A lone tryptophan, just ahead of a hydrophobic strand, marked the binding site on this target, a Gfo/Idh/MocA-like oxidoreductase N-terminal domain-containing protein from Pseudomonadota.

Target sequence: MLVPRLKLGIAGLGRGFMLLLPTFAAHPGIRLVAAADPREEARRQFRDDFAATTYAEVADLCADPDVEAIYIATPHQFHREHVELAAAHGKHVLVEKPMALSLEDCQAMIDAMRRAACWLIVGHSHSFDAPLFADA

Starting 87-residue minibinder: GLKAQLEEELEEIRDEYGAKGAFYRLDITVFDEDGNEVYSATVYPPLNKAFDALLRGIMLAFDLAGLKESYTAEIEIKELTDEDFNN

Computed backbone of the complex, before any changes:
């Protein structure tokens, strides 16, 4: 039985996202509706690939009413800030480990998501990069 | 397969724990056909709303990790207390 597609925004369009692009593009359970990256060239490519909205700032991505959840692919030092922004706008979050570098930051992120009543998924892949190399 | 198992187990957890006023953490561990751990995730759900979105999020995480339908999952649930979020 099909489950409704999750409207997903992507924070960060660097190598981490690019390695996973075929999985995102082909996934039947999601729809990529928006992304944020400070680089115009990355935003333009995303718009061309997905016919979706782009933003220079993660805060504006988080404010997009068409976005239900955010995949955080920014450098790990920004994870707390980006999770707190997502929570402030009522967005669910998927982030890969490391969640944050201190216990204090991790607890703040979890607390922010609890107060927002949004789910937080912290993934710990033992083999993260395999799908992208099949495209070459 | 793995996704059907996940859906069934998460629905059971929602049905048992979703009406309680406690805050929960799910520890998901995935094993390959030989019993080796190949993936783990920590999930902080509101179990009462957005369940379909949560299920989609976990399935996406599994696909991003390259997990196969022949793999199996174990889900452990832990209640989080106010001490874990002391302000």
């Amino acid at each position: 039985m099909l489950v409704p597609r999750l409207k997903l925004g992507i924070a960060g369009l660097g190598r981490g996202f690019m390695l996973l692009l075929p999985t995102f593009a082909a996934h039947p359970g999601i729809r990529l509706v928006a992304a944020a990256d400070p680089r115009e060239e990355a935003r333009r490519q995303f718009r061309d690939d997905f016919a979706a909205t782009t933003y220079a700032e993660v805060a504006d991505l988080c404010a997009d009413p068409d976005v239900e959840a955010i995949y955080i692919a920014t450098p790990h030092q920004f994870h707390r800030e980006h999770v707190e922004l997502a929570a402030a706008h009522g967005k669910h979050v998927l982030v890969e480990k490391p969640m944050a570098l201190s216990l204090e930051d991790c607890q703040a992120m979890i607390d922010a998501m609890r107060r927002a009543a949004c789910w937080l998924i912290v993934g710990h892949s033992h083999s993260f990069d395999a799908p992208l190399f099949a495209d070459a | 397969g793995l996704k059907a198992q996940l859906e069934e187990e998460l629905e059971e957890i929602r049905d048992e724990y979703g009406a309680k006023g406690a805050f929960y953490r799910l520890d998901i561990t995935v094993f390959d056909e030989d019993g080796n751990e190949v993936y783990s995730a920590t999930v902080y759900p509101p179990l009462n709303k957005a369940f379909d979105a949560l299920l989609r999020g976990i399935m996406l995480a599994f696909d991003l990790a390259g997990l196969k339908e022949s793999y199996t999952a174990e889900i452990e649930i832990k209640e989080l207390t106010d001490e874990d979020f002391n302000n």

Nothing was measured at the bench; every structure and every outcome came from computational prediction.

In the starting model, the binder's second strand paired with that target strand, its Ser40, Thr42 and Tyr44 making backbone hydrogen bonds to target His124, Val122 and Leu120. The binder's second helix set Leu54 against the tryptophan, Trp119, and Leu60 and Leu64 against a patch around target Phe24. Each variant was compared with its parent, the best design at the time.

## Variant 1: F85M

F85M, in the binder's C-terminal loop, made no appreciable difference to the prediction and was not kept. Methionine preserved the phenylalanine's contact with target Ile110 and also reached Asp111, so a flexible nonpolar chain apparently served as well as a ring.

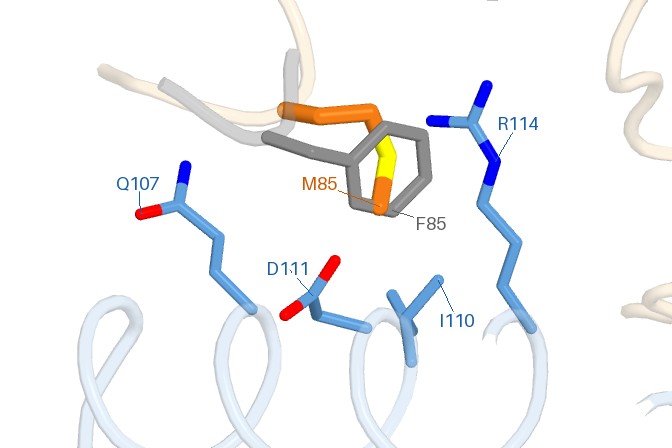
F85M near target Gln107, Ile110, Asp111 and Arg114, with the old side chain gray, the new one orange and target residues blue. Here and below, any dashes link polar atoms that lie close in one sampled model; the text follows the consensus of the predictions, so the two can differ.

## Variant 2: L64F

In the second helix, L64F came out behind in the prediction. The leucine lay among target Leu20, Thr23, Phe24 and Tyr71. Phenylalanine kept those neighbors and added Leu94, but binder Leu60 lost its own contact with that residue, suggesting that the ring crowded an already filled patch.

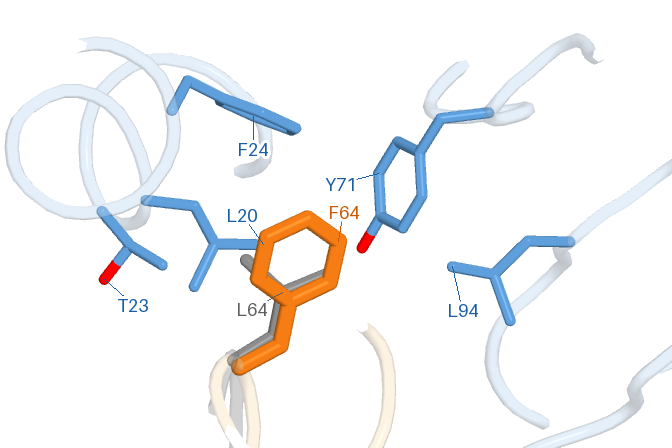
L64F among target Leu20, Thr23, Phe24, Tyr71 and Leu94.

## Variant 3: A73L

A73L, in the third strand, brought a predicted gain, and this variant became the parent. Neither side chain made lasting contact with the target. Leucine may have filled out the binder's own fold, but the interface offered no explanation.

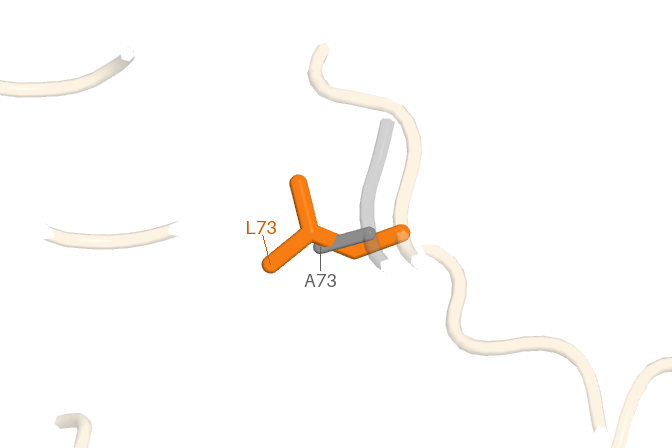
A73L, with no target residue near enough to show.

## Variant 4: L67P

The loop edit L67P caused a large predicted loss. Neither residue engaged the target steadily, though a hydrogen bond from binder Thr42 to target His124 disappeared. Proline restricts the backbone and lacks an amide hydrogen, so it may have distorted the loop after the second helix.

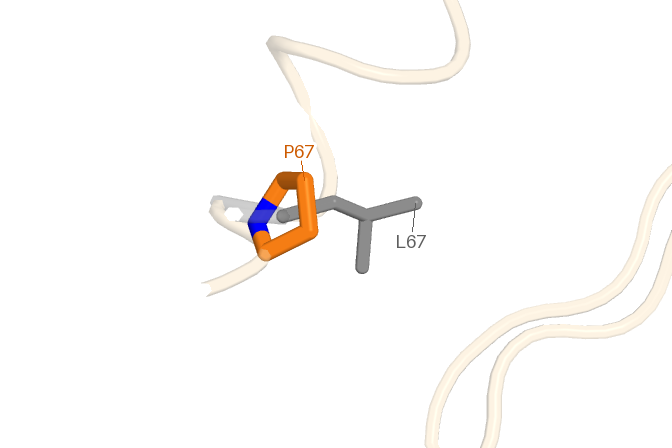
L67P, with no target residue within drawing range.

## Variant 5: L64F

Tried on the parent carrying Leu73, L64F again fell behind in the prediction. The ring picked up target Ile30 and Leu94 but gave up Leu20, while binder Phe85 reached target Gln107. Once more binder Leu60 parted from target Leu94, supporting the idea of crowding.

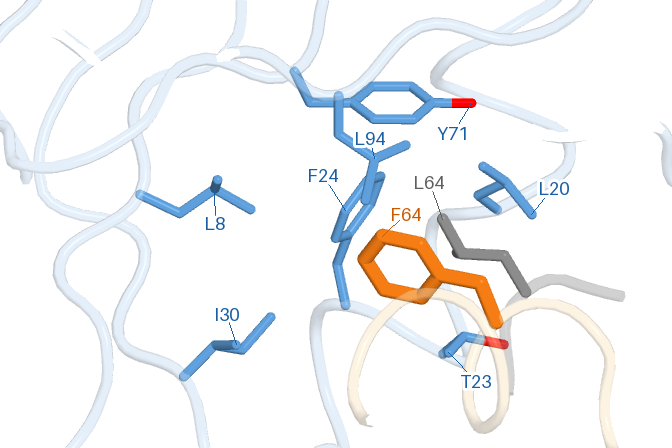
L64F with target Leu8, Leu20, Thr23, Phe24, Ile30, Tyr71 and Leu94.

## Variant 6: D52E

D52E, in the second helix, finished level with the parent and was set aside. Aspartate had no stable target partner, and the longer glutamate only grazed target Val3, whose nonpolar side chain had little to offer a carboxylate.

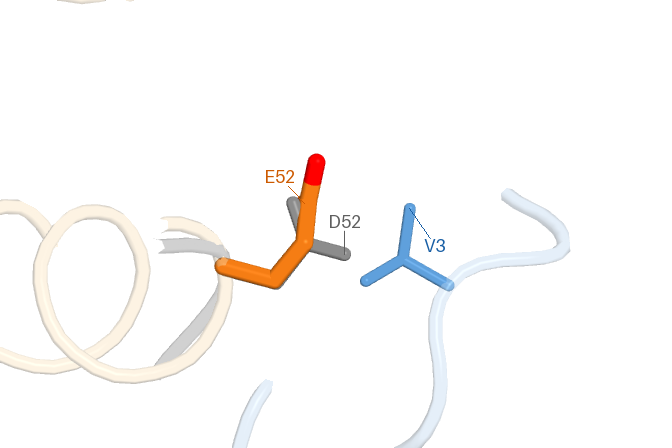
D52E beside target Val3.

## Variant 7: F23Q

The prediction hardly moved with the loop edit F23Q, so phenylalanine stayed. Its ring had rested on target Ile110 and Arg114, whereas glutamine merely brushed Arg114; that packing seemed dispensable in this parent. The bond from binder Thr42 to target His124 vanished here too, making it an unlikely sole cause of the L67P result.

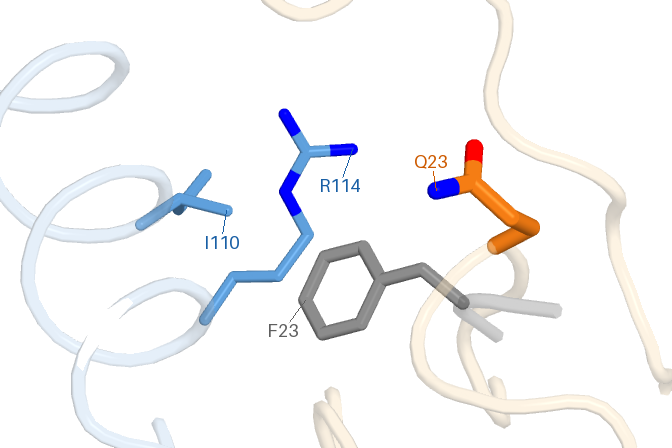
F23Q facing target Ile110 and Arg114.

## Variant 8: D52H

D52H gave neither a predicted gain nor a loss and was dropped. Like glutamate, histidine just skimmed target Val3, suggesting a peripheral helix position with little preference among these side chains.

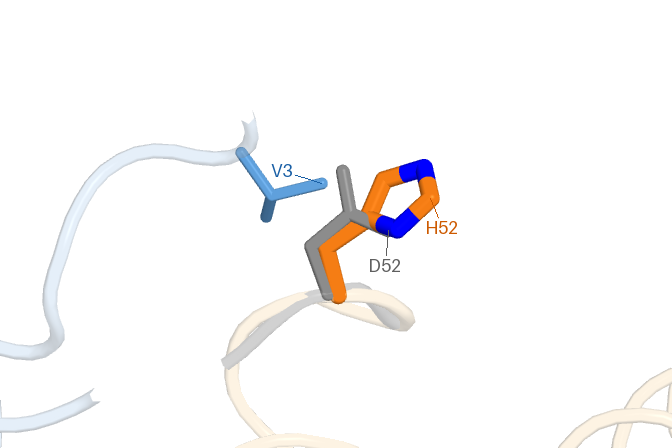
D52H next to target Val3.

## Variant 9: D82N

In the C-terminal loop, D82N came out about even, leaving the parent in place. Neutral asparagine gave up the aspartate's salt bridge to target Arg114. Surface ion pairs compete with water and often contribute little, which may have been the case here.

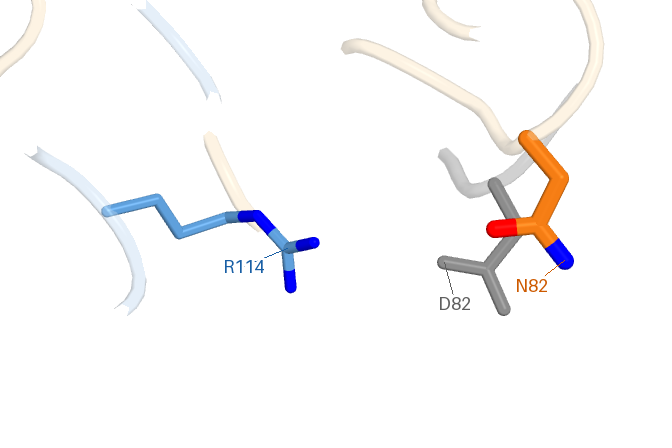
D82N and target Arg114.

## Variant 10: P46I

P46I, in the loop after the second strand, roughly matched the parent in the prediction and was not adopted. Proline had touched target Ala117, Cys118 and Trp119; isoleucine retained only Ala117. Elsewhere, binder Phe23 lost its packing and Thr42 a hydrogen bond, while Tyr39 and Phe85 gained contacts, perhaps in compensation.

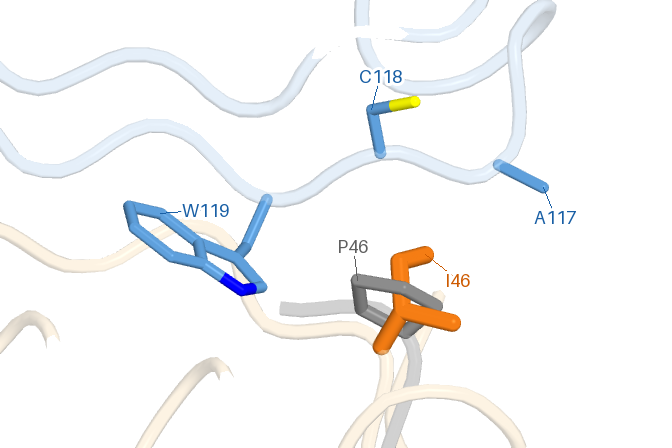
P46I alongside target Ala117, Cys118 and Trp119.

## Variant 11: I58F

With I58F, in the second helix, the design came out far behind in the prediction. Both residues lay against target Ile121, so the contacts did not account for the loss. Possibly the rigid ring fitted poorly where the helix met the paired strands.

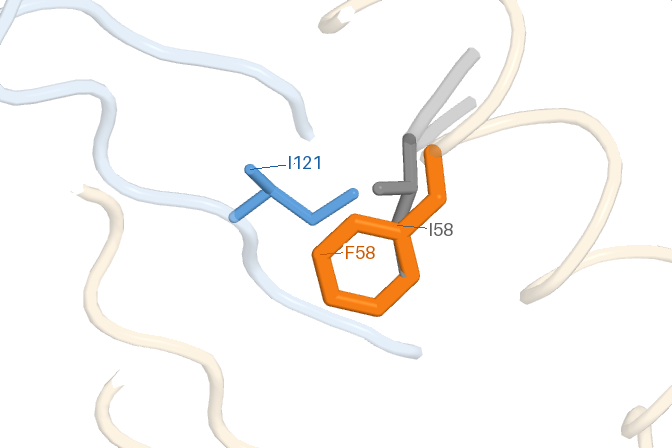
I58F against target Ile121.

## Variant 12: P46Y

P46Y came out ahead in the prediction and joined A73L in the parent. Tyrosine let go of target Cys118 and Trp119, kept Ala117, and lay along Arg114 while hydrogen-bonding to its backbone. Binder Lys49 also met target Ala117, although binder Phe23 left target Ile110 and binder Tyr39 left target Ser125. A long ring tipped with a hydroxyl plausibly supplied an anchor that neither proline nor isoleucine could.

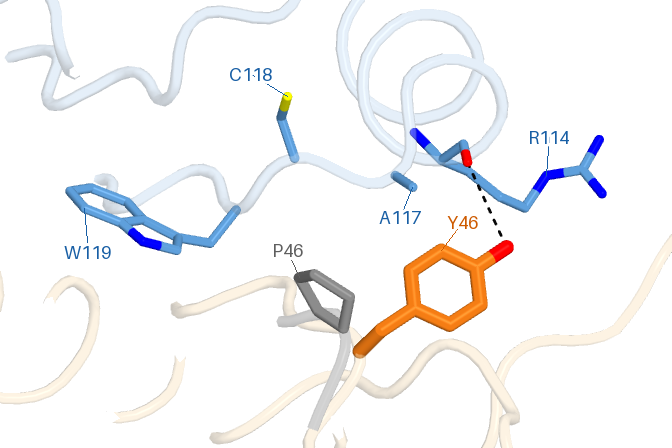
P46Y with target Arg114, Ala117, Cys118 and Trp119.

## Variant 13: G57F

G57F, midway along the second helix, produced a large predicted loss. Glycine had sat lightly against target Leu6, Leu94, Trp119 and Ile121. Phenylalanine pressed on Leu6, Ala69, His92, Val93, Leu94 and Ile121, but binder Asp52 and Leu54 lost packing and Arg56 lost its hydrogen bond to the backbone of target Val3. The ring probably wedged the helix out of the close fit that glycine allowed.

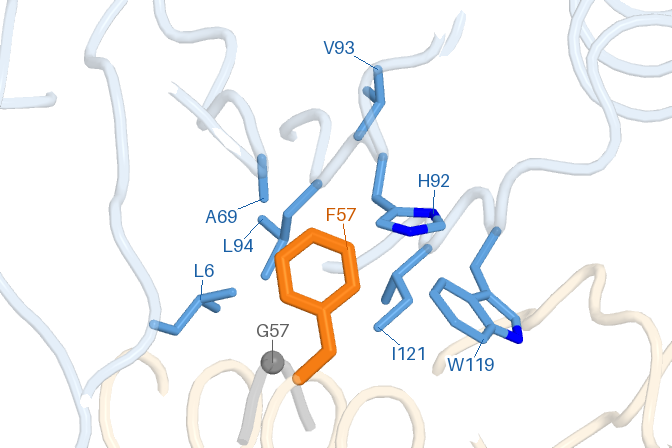
G57F amid target Leu6, Ala69, His92, Val93, Leu94, Trp119 and Ile121.

## Variant 14: F23N

F23N put the design far behind its parent in the prediction. Asparagine replaced the ring's packing against target Arg114 with a hydrogen bond. Meanwhile binder Tyr46 stopped packing on Arg114, binder Lys49 left target Ala117, and binder Arg56 lost its bond to the backbone of target Pro4. Since glutamine had been tolerated earlier, either the ring mattered more once Tyr46 was present, or the shorter amide fitted particularly badly.

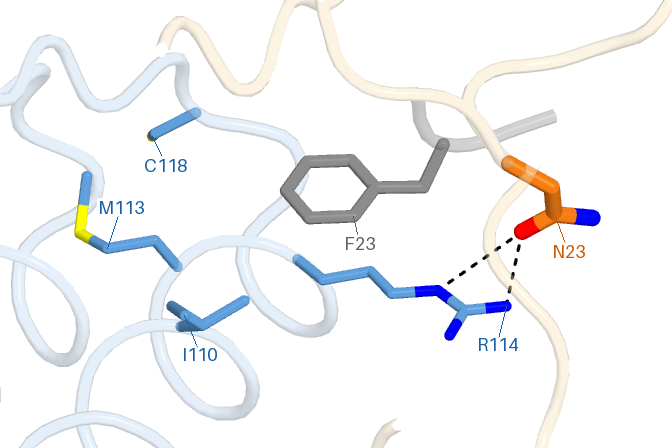
F23N near target Ile110, Met113, Arg114 and Cys118.

## Variant 15: F23Y

F23Y left the prediction essentially unchanged and was not carried forward. Tyrosine kept a ring against target Arg114 and added a hydrogen bond to the Cys118 backbone, while binder Leu54 slipped off target Ile121. Preserving the aromatic contact appeared sufficient, with no net benefit from the hydroxyl.

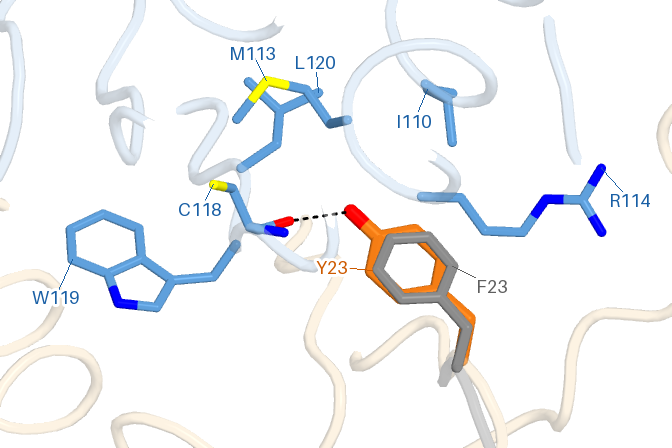
F23Y with target Ile110, Met113, Arg114, Cys118, Trp119 and Leu120.

## Variant 16: A61S

A61S, in the second helix, led to a predicted loss. Alanine had lightly touched target Leu94 and Ile121, and serine grazed Ile121 and Gly123. Farther off, binder Phe23 regained target Ile110, but binder Tyr46 and Lys49 lost their holds on target Arg114 and Ala117, respectively. A hydroxyl may have been unwelcome in these nonpolar surroundings, and serine also favors helices less than alanine does.

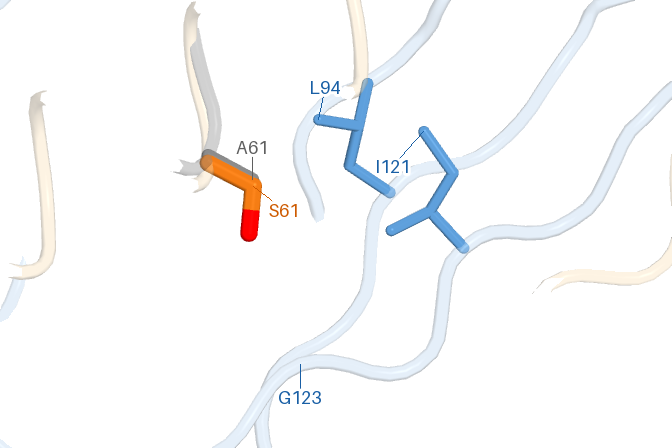
A61S beside target Leu94, Ile121 and Gly123.

## The resulting design

The best design combined A73L and P46Y and came out far ahead of the start in the prediction, with a confidently modelled interface.

Final sequence: GLKAQLEEELEEIRDEYGAKGAFYRLDITVFDEDGNEVYSATVYPYLNKAFDALLRGIMLAFDLAGLKESYTLEIEIKELTDEDFNN

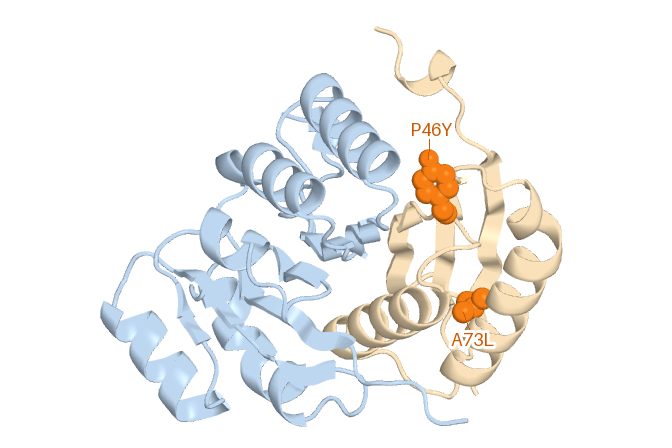
The final complex, with the target pale blue, the binder pale orange and the changed side chains, Leu73 and Tyr46, as orange spheres.

## What this target wanted

The predictions favored a binder that paired Ser40, Thr42 and Tyr44 with the target's strand through the backbone and covered the adjoining hydrophobic face with a helix. That helix carried aliphatic side chains at 54, 58, 60 and 64, and small ones, glycine and alanine, at 57 and 61. Its Arg56 and Asp63, never varied, hydrogen-bonded to the target's N-terminal backbone and His27. Beyond the helix, the predictions preferred tyrosine at binder position 46, accompanied by an aromatic ring at 23, both against target Arg114, and leucine at 73, away from the interface.

Binder positions 52, 82 and 85 tolerated the edits tried. The predictions disfavored phenylalanine at 57, 58 or 64, serine at 61, proline at 67 and, alongside Tyr46, asparagine at 23. Along the helix, they rewarded a close fit over added bulk.